Side-chain changes in a minibinder against phage protein gp55

The target is protein gp55 from an Escherichia phage.

Target sequence: FIAGNVWSNRAWEKRWADRDSAESSQKVNAQTAARMIEQGRIIARDEAVKNAKEKAAAARDASARLAGTVSQLQQQARKLATRLDAAKHTADLAAAVRGKTAGANAAVLADMLGSLAAEAKYYAERSDESYRAGMTCQRIYDSVRESNNQSGASQ

Starting binder sequence: SPRRLRRLLRRLQRLMRRPGEDVALEKMDVLADIMEEALSPEDAEELEELFEDALEKIKREFPHSRFARRMLRRLLRRLRRYRRRAARQ

Co-folded model of the target and the binder:
Amino acid sequence: FIAGNVWSNRAWEKRWADRDSAESSQKVNAQTAARMIEQGRIIARDEAVKNAKEKAAAARDASARLAGTVSQLQQQARKLATRLDAAKHTADLAAAVRGKTAGANAAVLADMLGSLAAEAKYYAERSDESYRAGMTCQRIYDSVRESNNQSGASQ
Amino acid sequence: SPRRLRRLLRRLQRLMRRPGEDVALEKMDVLADIMEEALSPEDAEELEELFEDALEKIKREFPHSRFARRMLRRLLRRLRRYRRRAARQ
């Protein structure tokens, strides 16, 4: 007769099942909280990326407007070169530049003016890109830190 | 002075081959010298207005661009001084 052994096995099996169920519930709750925190980080990152894309598009439009001003400056400099050539000031420029064509010396000055305006535009664009990239990184870093603080607070 | 203008043009041409912010400021100084030598005050004013427009666009639309503003202000200060000097004569 093994009735005592049967009852002992059933009690052990029940305790084991109850403990497994409690551990499983605790694991699922922890995984759910971790997943929600990660989803919050993804959403914050995606919003920062969207903001960065919108600002980059605005900067491209601003760069196009500034490029229009640089083109106007180059065009005006070429008109000025034509007036200077007609007024016979070109000889001083020819002597200084050693141009291969006599009529090109005022055009060399005009090209230098346009190139220097374009250089100023380049520095404007580079500084703006660096600032926007730094701000995007800061927003992503802050959103990750906020998510970590939420995880710590929920403990 | 044809000799001075030639030296200035050669100097700017050599500077144009070099990048860098400190070289860019020197380019502005040399460009201003060239414009004072080669251009009447009226011709310089035409170009000054376009550089002013570029500066205003940079100030409004690229507010974190301190060096580009410094470049253009340096040139514009020289051109304005040139025009004022010529107007007193």

All structures and outcomes here are computed predictions, not laboratory measurements.

Step 1. Together, L9F, V23D and I34V leave predicted binding about the same. In binder helix 1, F9 reaches target N105, L109 and M112, whereas leucine only grazes target L93 and M112. In helix 2, the shorter V34 nearly loses target L109, and position 23 has no lasting contact either way. Opposing effects may cancel, and the starting design remains the running best.

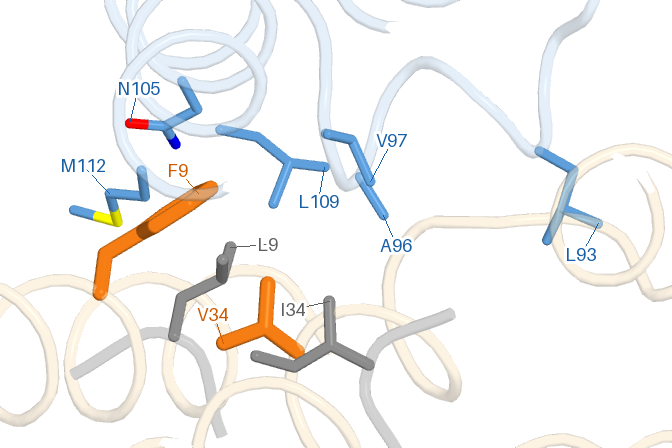
L9F and I34V near target N105, L109 and M112, with old side chains in gray, new ones in orange and target residues in blue. The close-ups each come from a single predicted structure, whose polar contacts are dashed; the text counts only contacts that most of the models share.

Step 2. With L39F, L50E and F62A, the design is expected to be a far weaker binder and is set aside. Beforehand, binder L39 touches target L80, binder L50 lies against target Q72, L73 and Q76, and the binder's loop residue F62 sits among target A62, S63, A124, E125 and D128. The variant cannot be placed reliably, so its contacts are unknown. Removing a ring that spans two helical stretches of the target is a plausible cause, though not an isolated one.

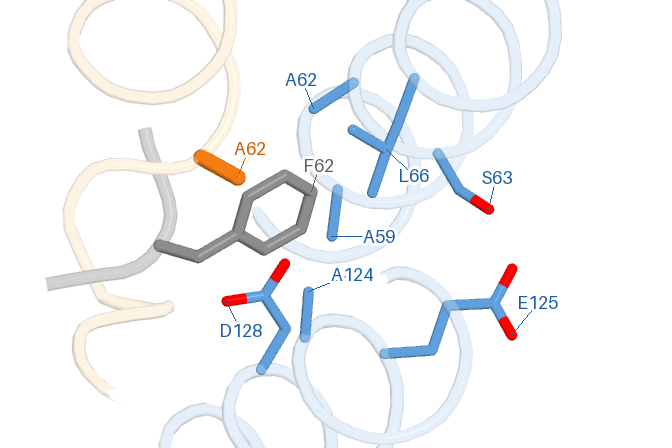
F62A with target A62, S63, L66, A124, E125 and D128.

Step 3. L9M alone gives a predicted gain. Where leucine hardly meets the target, methionine rests against target V108, L109 and M112, and binder M16 also picks up target M112. A longer, flexible, nonpolar side chain appears to reach this hydrophobic patch more easily in this setting. The M9 design becomes the running best.

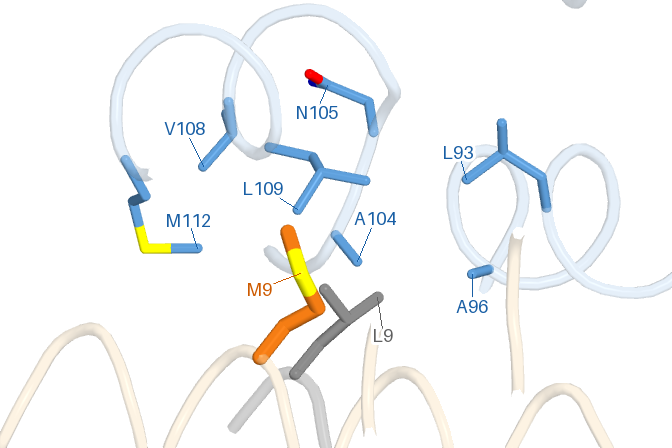
L9M with target L93, V108, L109 and M112.

Step 4. Combining P2A, M9L and M16Q, all in helix 1, brings a predicted loss. Binder A2 finds target D92, but L9 leaves the patch at target V108, L109 and M112 for target L93 and A96. The polar Q16 only skims target M112, which methionine contacts steadily. Poorer coverage of that patch may explain the loss, and none of these changes is kept.

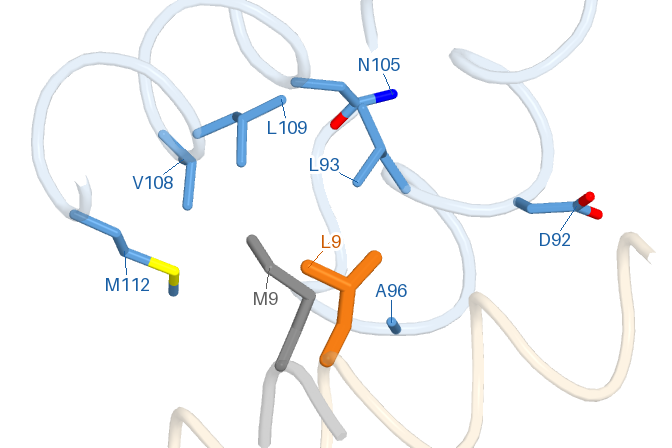
M9L with target L93, A96, V108, L109 and M112.

Step 5. H64F, in the loop after helix 3, makes no appreciable difference to predicted binding. Histidine and phenylalanine both lean on target Y131, so a more hydrophobic ring seems to add little there. The running best keeps H64.

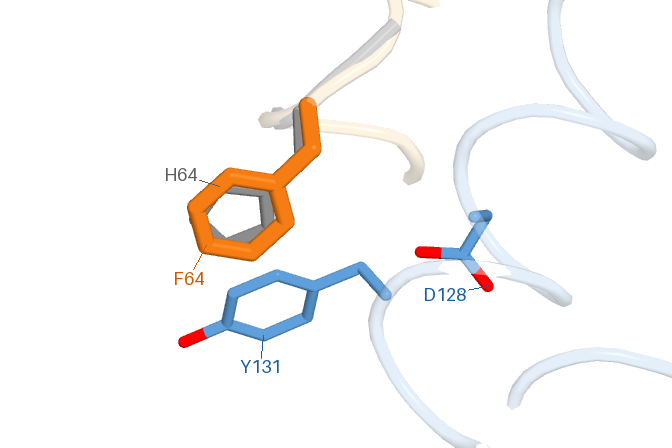
H64F beside target D128 and Y131.

Step 6. H64V is predicted to bind about as well as the running best. Valine also keeps the contact with target Y131, which suggests that this position does not need a ring at all. The change is not carried forward.

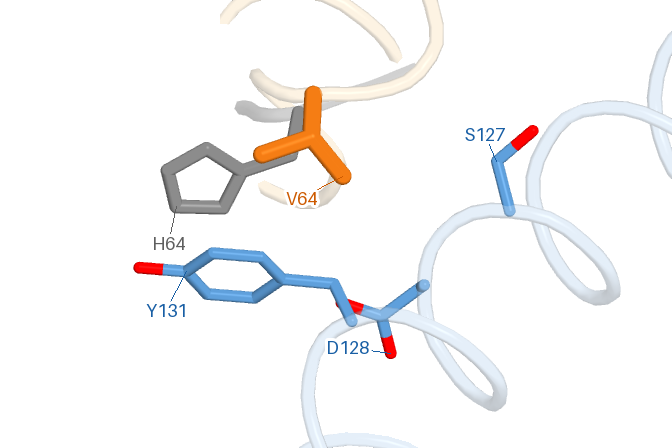
H64V beside target S127, D128 and Y131.

Step 7. Q13R, F62Y and A87R together are expected to make a weaker binder, and are dropped. Binder R13 touches target M112 as glutamine does, and position 87 in helix 4 has no steady contact either way. Binder Y62 gains a hydrogen bond to the backbone of target S63 but gives up phenylalanine's contact with target L66. The added hydroxyl may shift the ring off that nonpolar surface, although the arginines could also contribute.

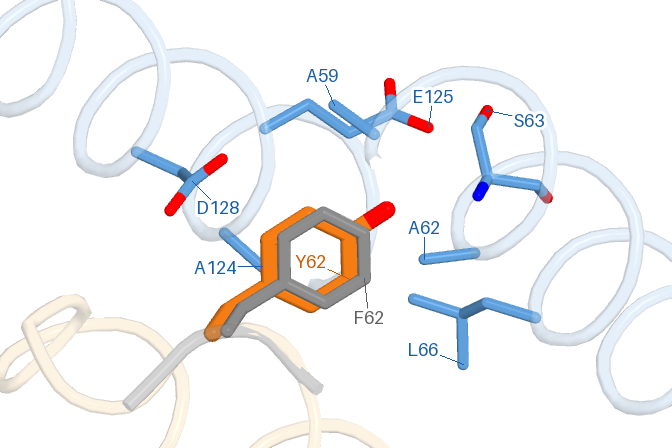
F62Y with target A62, S63, L66, A124 and D128.

Step 8. K57E, in helix 3, produces a predicted loss. Lysine lies along target R65 and L66 and hydrogen bonds to target T69. Glutamate keeps target L66 and T69 and adds a hydrogen bond to the backbone of target L66, but forms no salt bridge with target R65. Farther away, binder helix 1 loses contacts with target V108, M112 and L116. The local contacts do not clearly explain the loss, and the running best is unchanged.

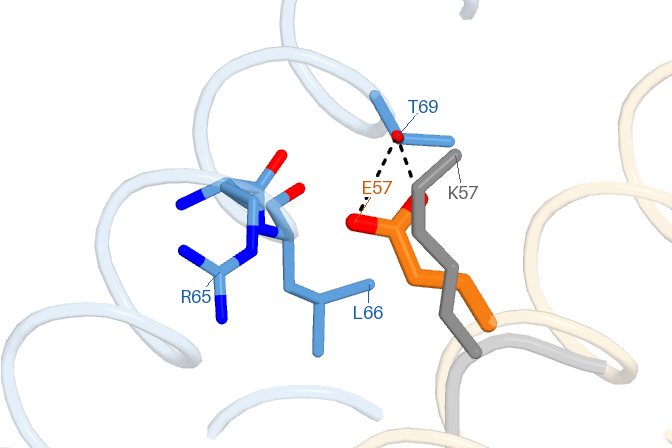
K57E with target R65, L66 and T69.

Step 9. The variant with P2A, M9L and L47H is expected to be a weaker binder. Position 2 makes no lasting contact, and binder L9 exchanges methionine's hydrophobic patch for target N105. In helix 3, H47 retains target Q76 but loses target A77 and L80, plausibly because a polar ring suits them less well than leucine. Either shift could matter, and the variant is discarded.

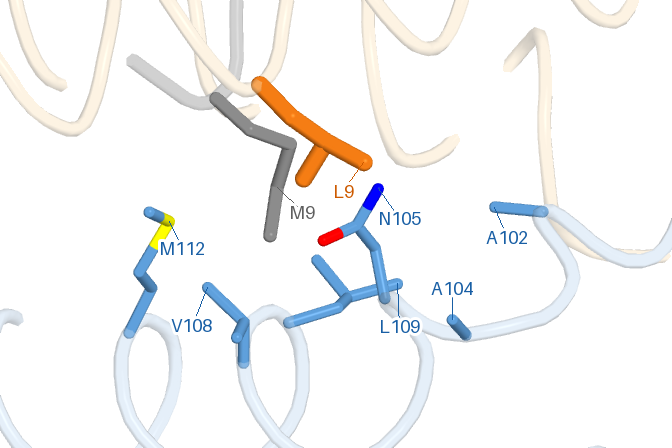
M9L with target N105, V108, L109 and M112.

Step 10. M9L, L31A and K57E together yield a predicted gain, and all enter the running best. Binder L9 again touches only target N105, and E57 repeats its contacts from step 8. In helix 2, A31 scarcely reaches target L113 and L116, against which leucine presses, while binder M35 now meets target L113. K57E alone is a predicted loss, and M9L appears in two earlier losing variants, so L31A is the likeliest contributor, perhaps by letting the helices settle differently. It is not tested alone, however, and the gain may need the combination.

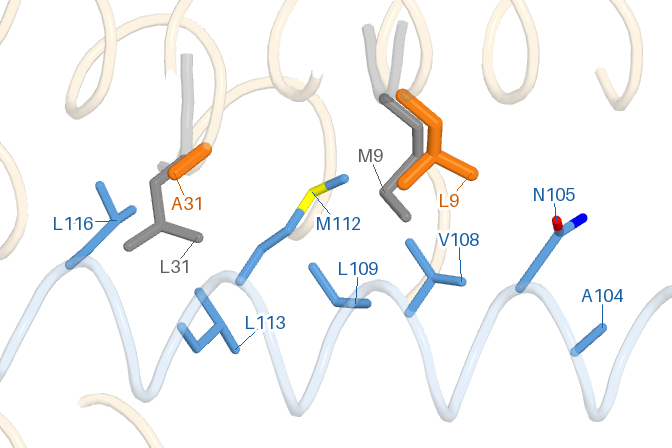
M9L and L31A with target N105, L109, M112, L113 and L116.

Step 11. E21P, at the start of helix 2, leaves predicted binding essentially level. Proline touches target Y123 just as glutamate does. The charge therefore seems dispensable, and proline is often tolerated in a helix's first turn. E21 stays in the running best.

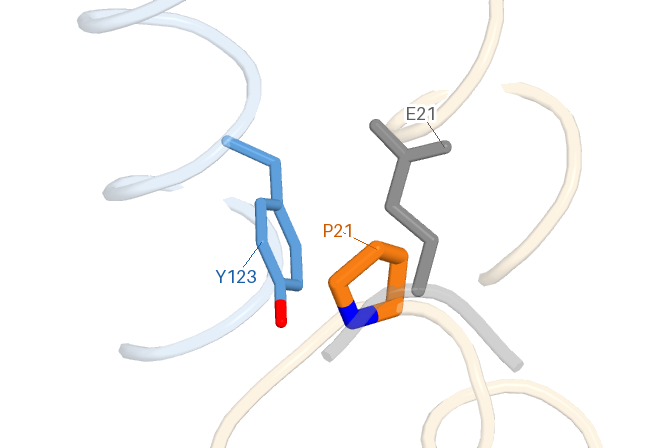
E21P beside target Y123.

Step 12. F67L, in helix 4, brings neither a predicted gain nor a loss. Both side chains rest on target Y123, suggesting that a nonpolar surface is enough without a pairing of aromatic rings. F67 is retained.

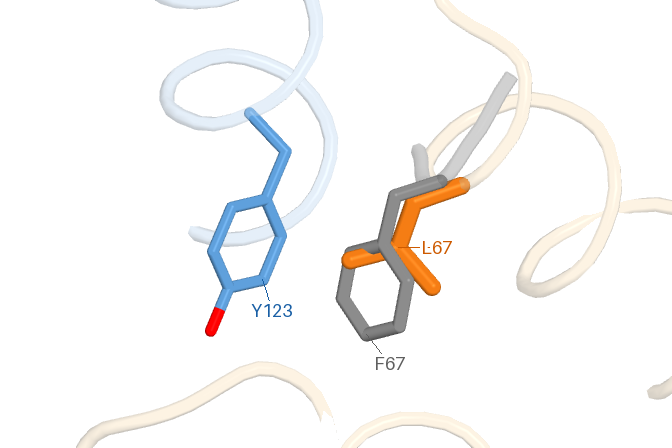
F67L beside target Y123.

Step 13. With L47F, expected binding is about unchanged. Phenylalanine covers target A77, L80 and L113, as leucine does. Set beside histidine in step 9, this hints that nonpolar character matters more here than exact size. The running best keeps L47.

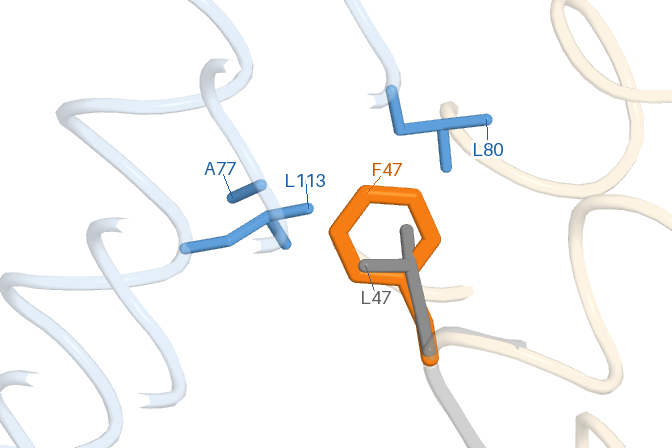
L47F with target A77, L80 and L113.

Step 14. L50R, I58M and F62R together cause a large predicted loss and are not kept. In helix 3, R50 still meets target L73 and Q76, while M58 holds target A124 but loses target L66. Binder R62 forms a salt bridge with target D128 and a hydrogen bond to the backbone of target A59, yet it leaves target A62 and L66 and approaches the like charge of target R132. The new polar contacts probably fail to replace the nonpolar packing around target L66, though the blame cannot be assigned to one change.

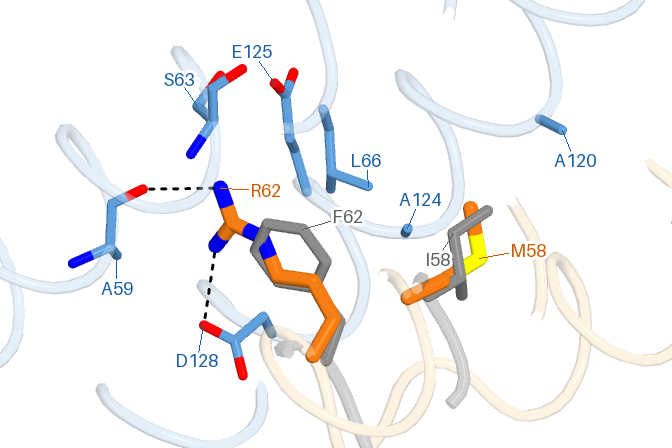
F62R and I58M with target A59, L66, A124 and D128.

Step 15. L9T, E21L and L50W are expected to give a weaker binder. Position 9 moves from target N105 to target A104, and L21 lacks glutamate's contact with target Y123. The bulky W50 keeps target L73 and Q76 and adds target A77, but binder L47 loses that same alanine and binder D43 loses its salt bridge to target R83. Tryptophan may be crowding its neighbors on helix 3, although the other changes could share the cost. The running best stands.

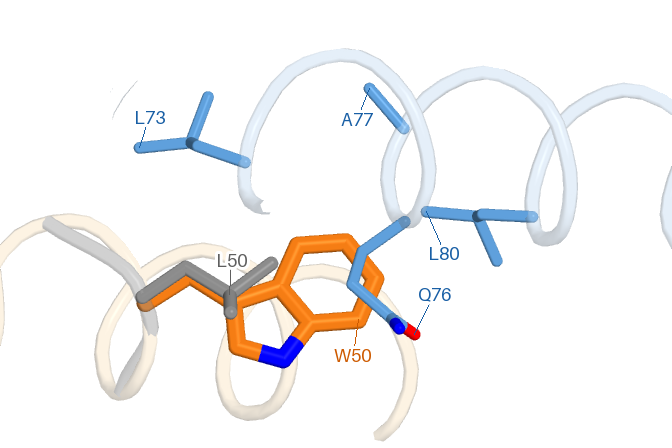
L50W with target L73, Q76, A77 and L80.

Step 16. L39F, in the loop between helices 2 and 3, gives a slight predicted gain and joins the running best. Leucine here only brushes target L84, whereas phenylalanine reaches target L80, L84 and L109. The larger ring seems to fill a hydrophobic space between target helices. This also makes L39F an unlikely cause of the loss in step 2, though the surrounding sequence differs.

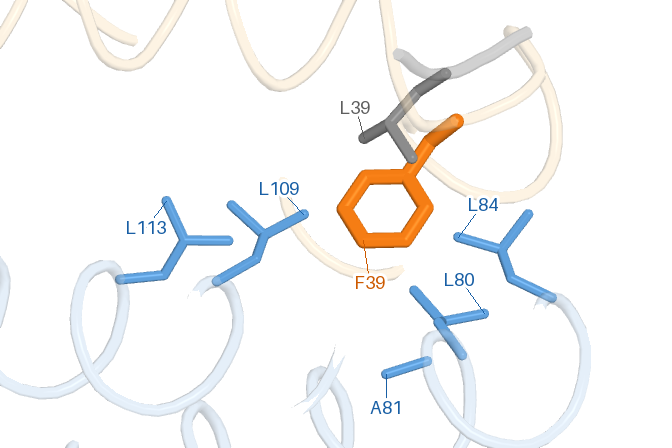
L39F with target L80, L84 and L109.

Step 17. With L50E, A54V and S65A, the design is expected to be a stronger binder and becomes the running best. In helix 3, E50 keeps target L73 and Q76 while losing target Q72, and V54 sits against target T69, which alanine hardly reaches. In the following loop, A65 touches target A124 as serine does, and binder H64 gains a hydrogen bond to target Y131. Better filling at position 54 and a less polar residue at 65 are plausible reasons, but neither is isolated. Since L39F and L50E are both accommodated here, F62A becomes the main suspect for step 2.

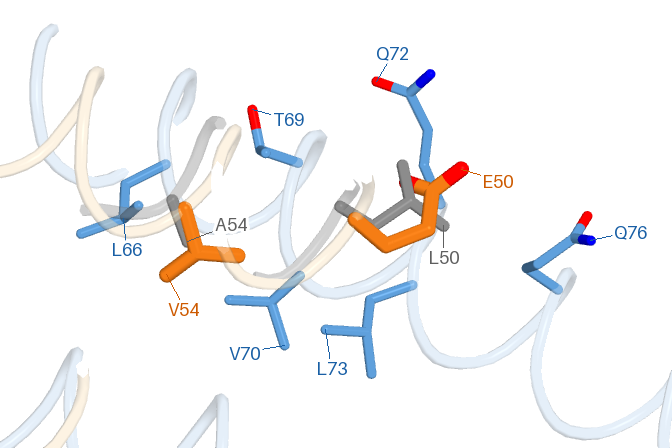
L50E and A54V with target L66, T69, Q72, L73 and Q76.

The design from step 17 is the best overall and is expected to be a far stronger binder than the start. It carries L31A, L39F, L50E, A54V, K57E and S65A, and its interface is predicted with confidence.

Final binder sequence: SPRRLRRLLRRLQRLMRRPGEDVALEKMDVAADIMEEAFSPEDAEELEEEFEDVLEEIKREFPHARFARRMLRRLLRRLRRYRRRAARQ

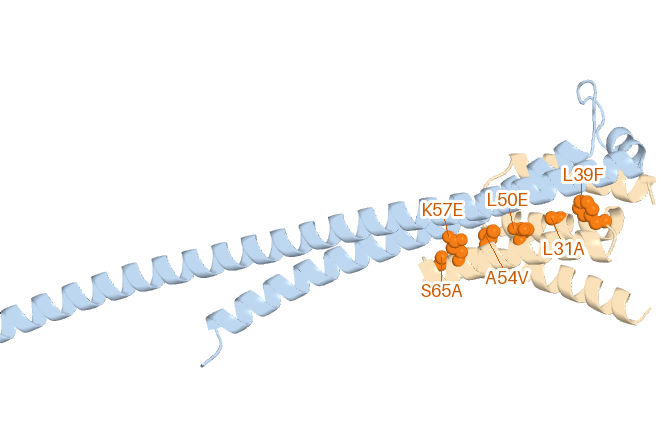
The whole final complex, with the target in pale blue, the binder in pale orange and side chains that differ from the start as orange spheres.

The predictions favor a binder that lays nonpolar side chains along the target's helices. The most sensitive region appears to lie around target A62, L66 and A124, covered by binder F62 and I58. Every variant that replaces F62, whether with alanine, tyrosine or arginine, is a predicted loss, although each carries other changes. Elsewhere the predictions favor phenylalanine at binder position 39, by a slight margin, against target L80, L84 and L109, and accept leucine or phenylalanine at 47 against target A77 and L80. Alanine at 31, valine at 54 and alanine at 65 are favored as parts of combinations. In the final model, binder L12, M16 and M28 cover the surface at target M112 and L116, while salt bridges join binder D43 and E46 to target R83, binder E61 to target R65, and binder K27 to target E119.

Binder positions 21, 64 and 67, which face target tyrosines, tolerate the single changes tried without predicted benefit. Positions 9 and 57 seem to depend on context: methionine at 9 helps alone and glutamate at 57 hurts alone, yet the best design has L9 and E57. Position 50 accommodates leucine or glutamate. With the caution owed to combined changes, the predictions argue against arginine or tryptophan at 50, histidine at 47 and glutamine at 16, and above all against giving up the nonpolar packing around target L66.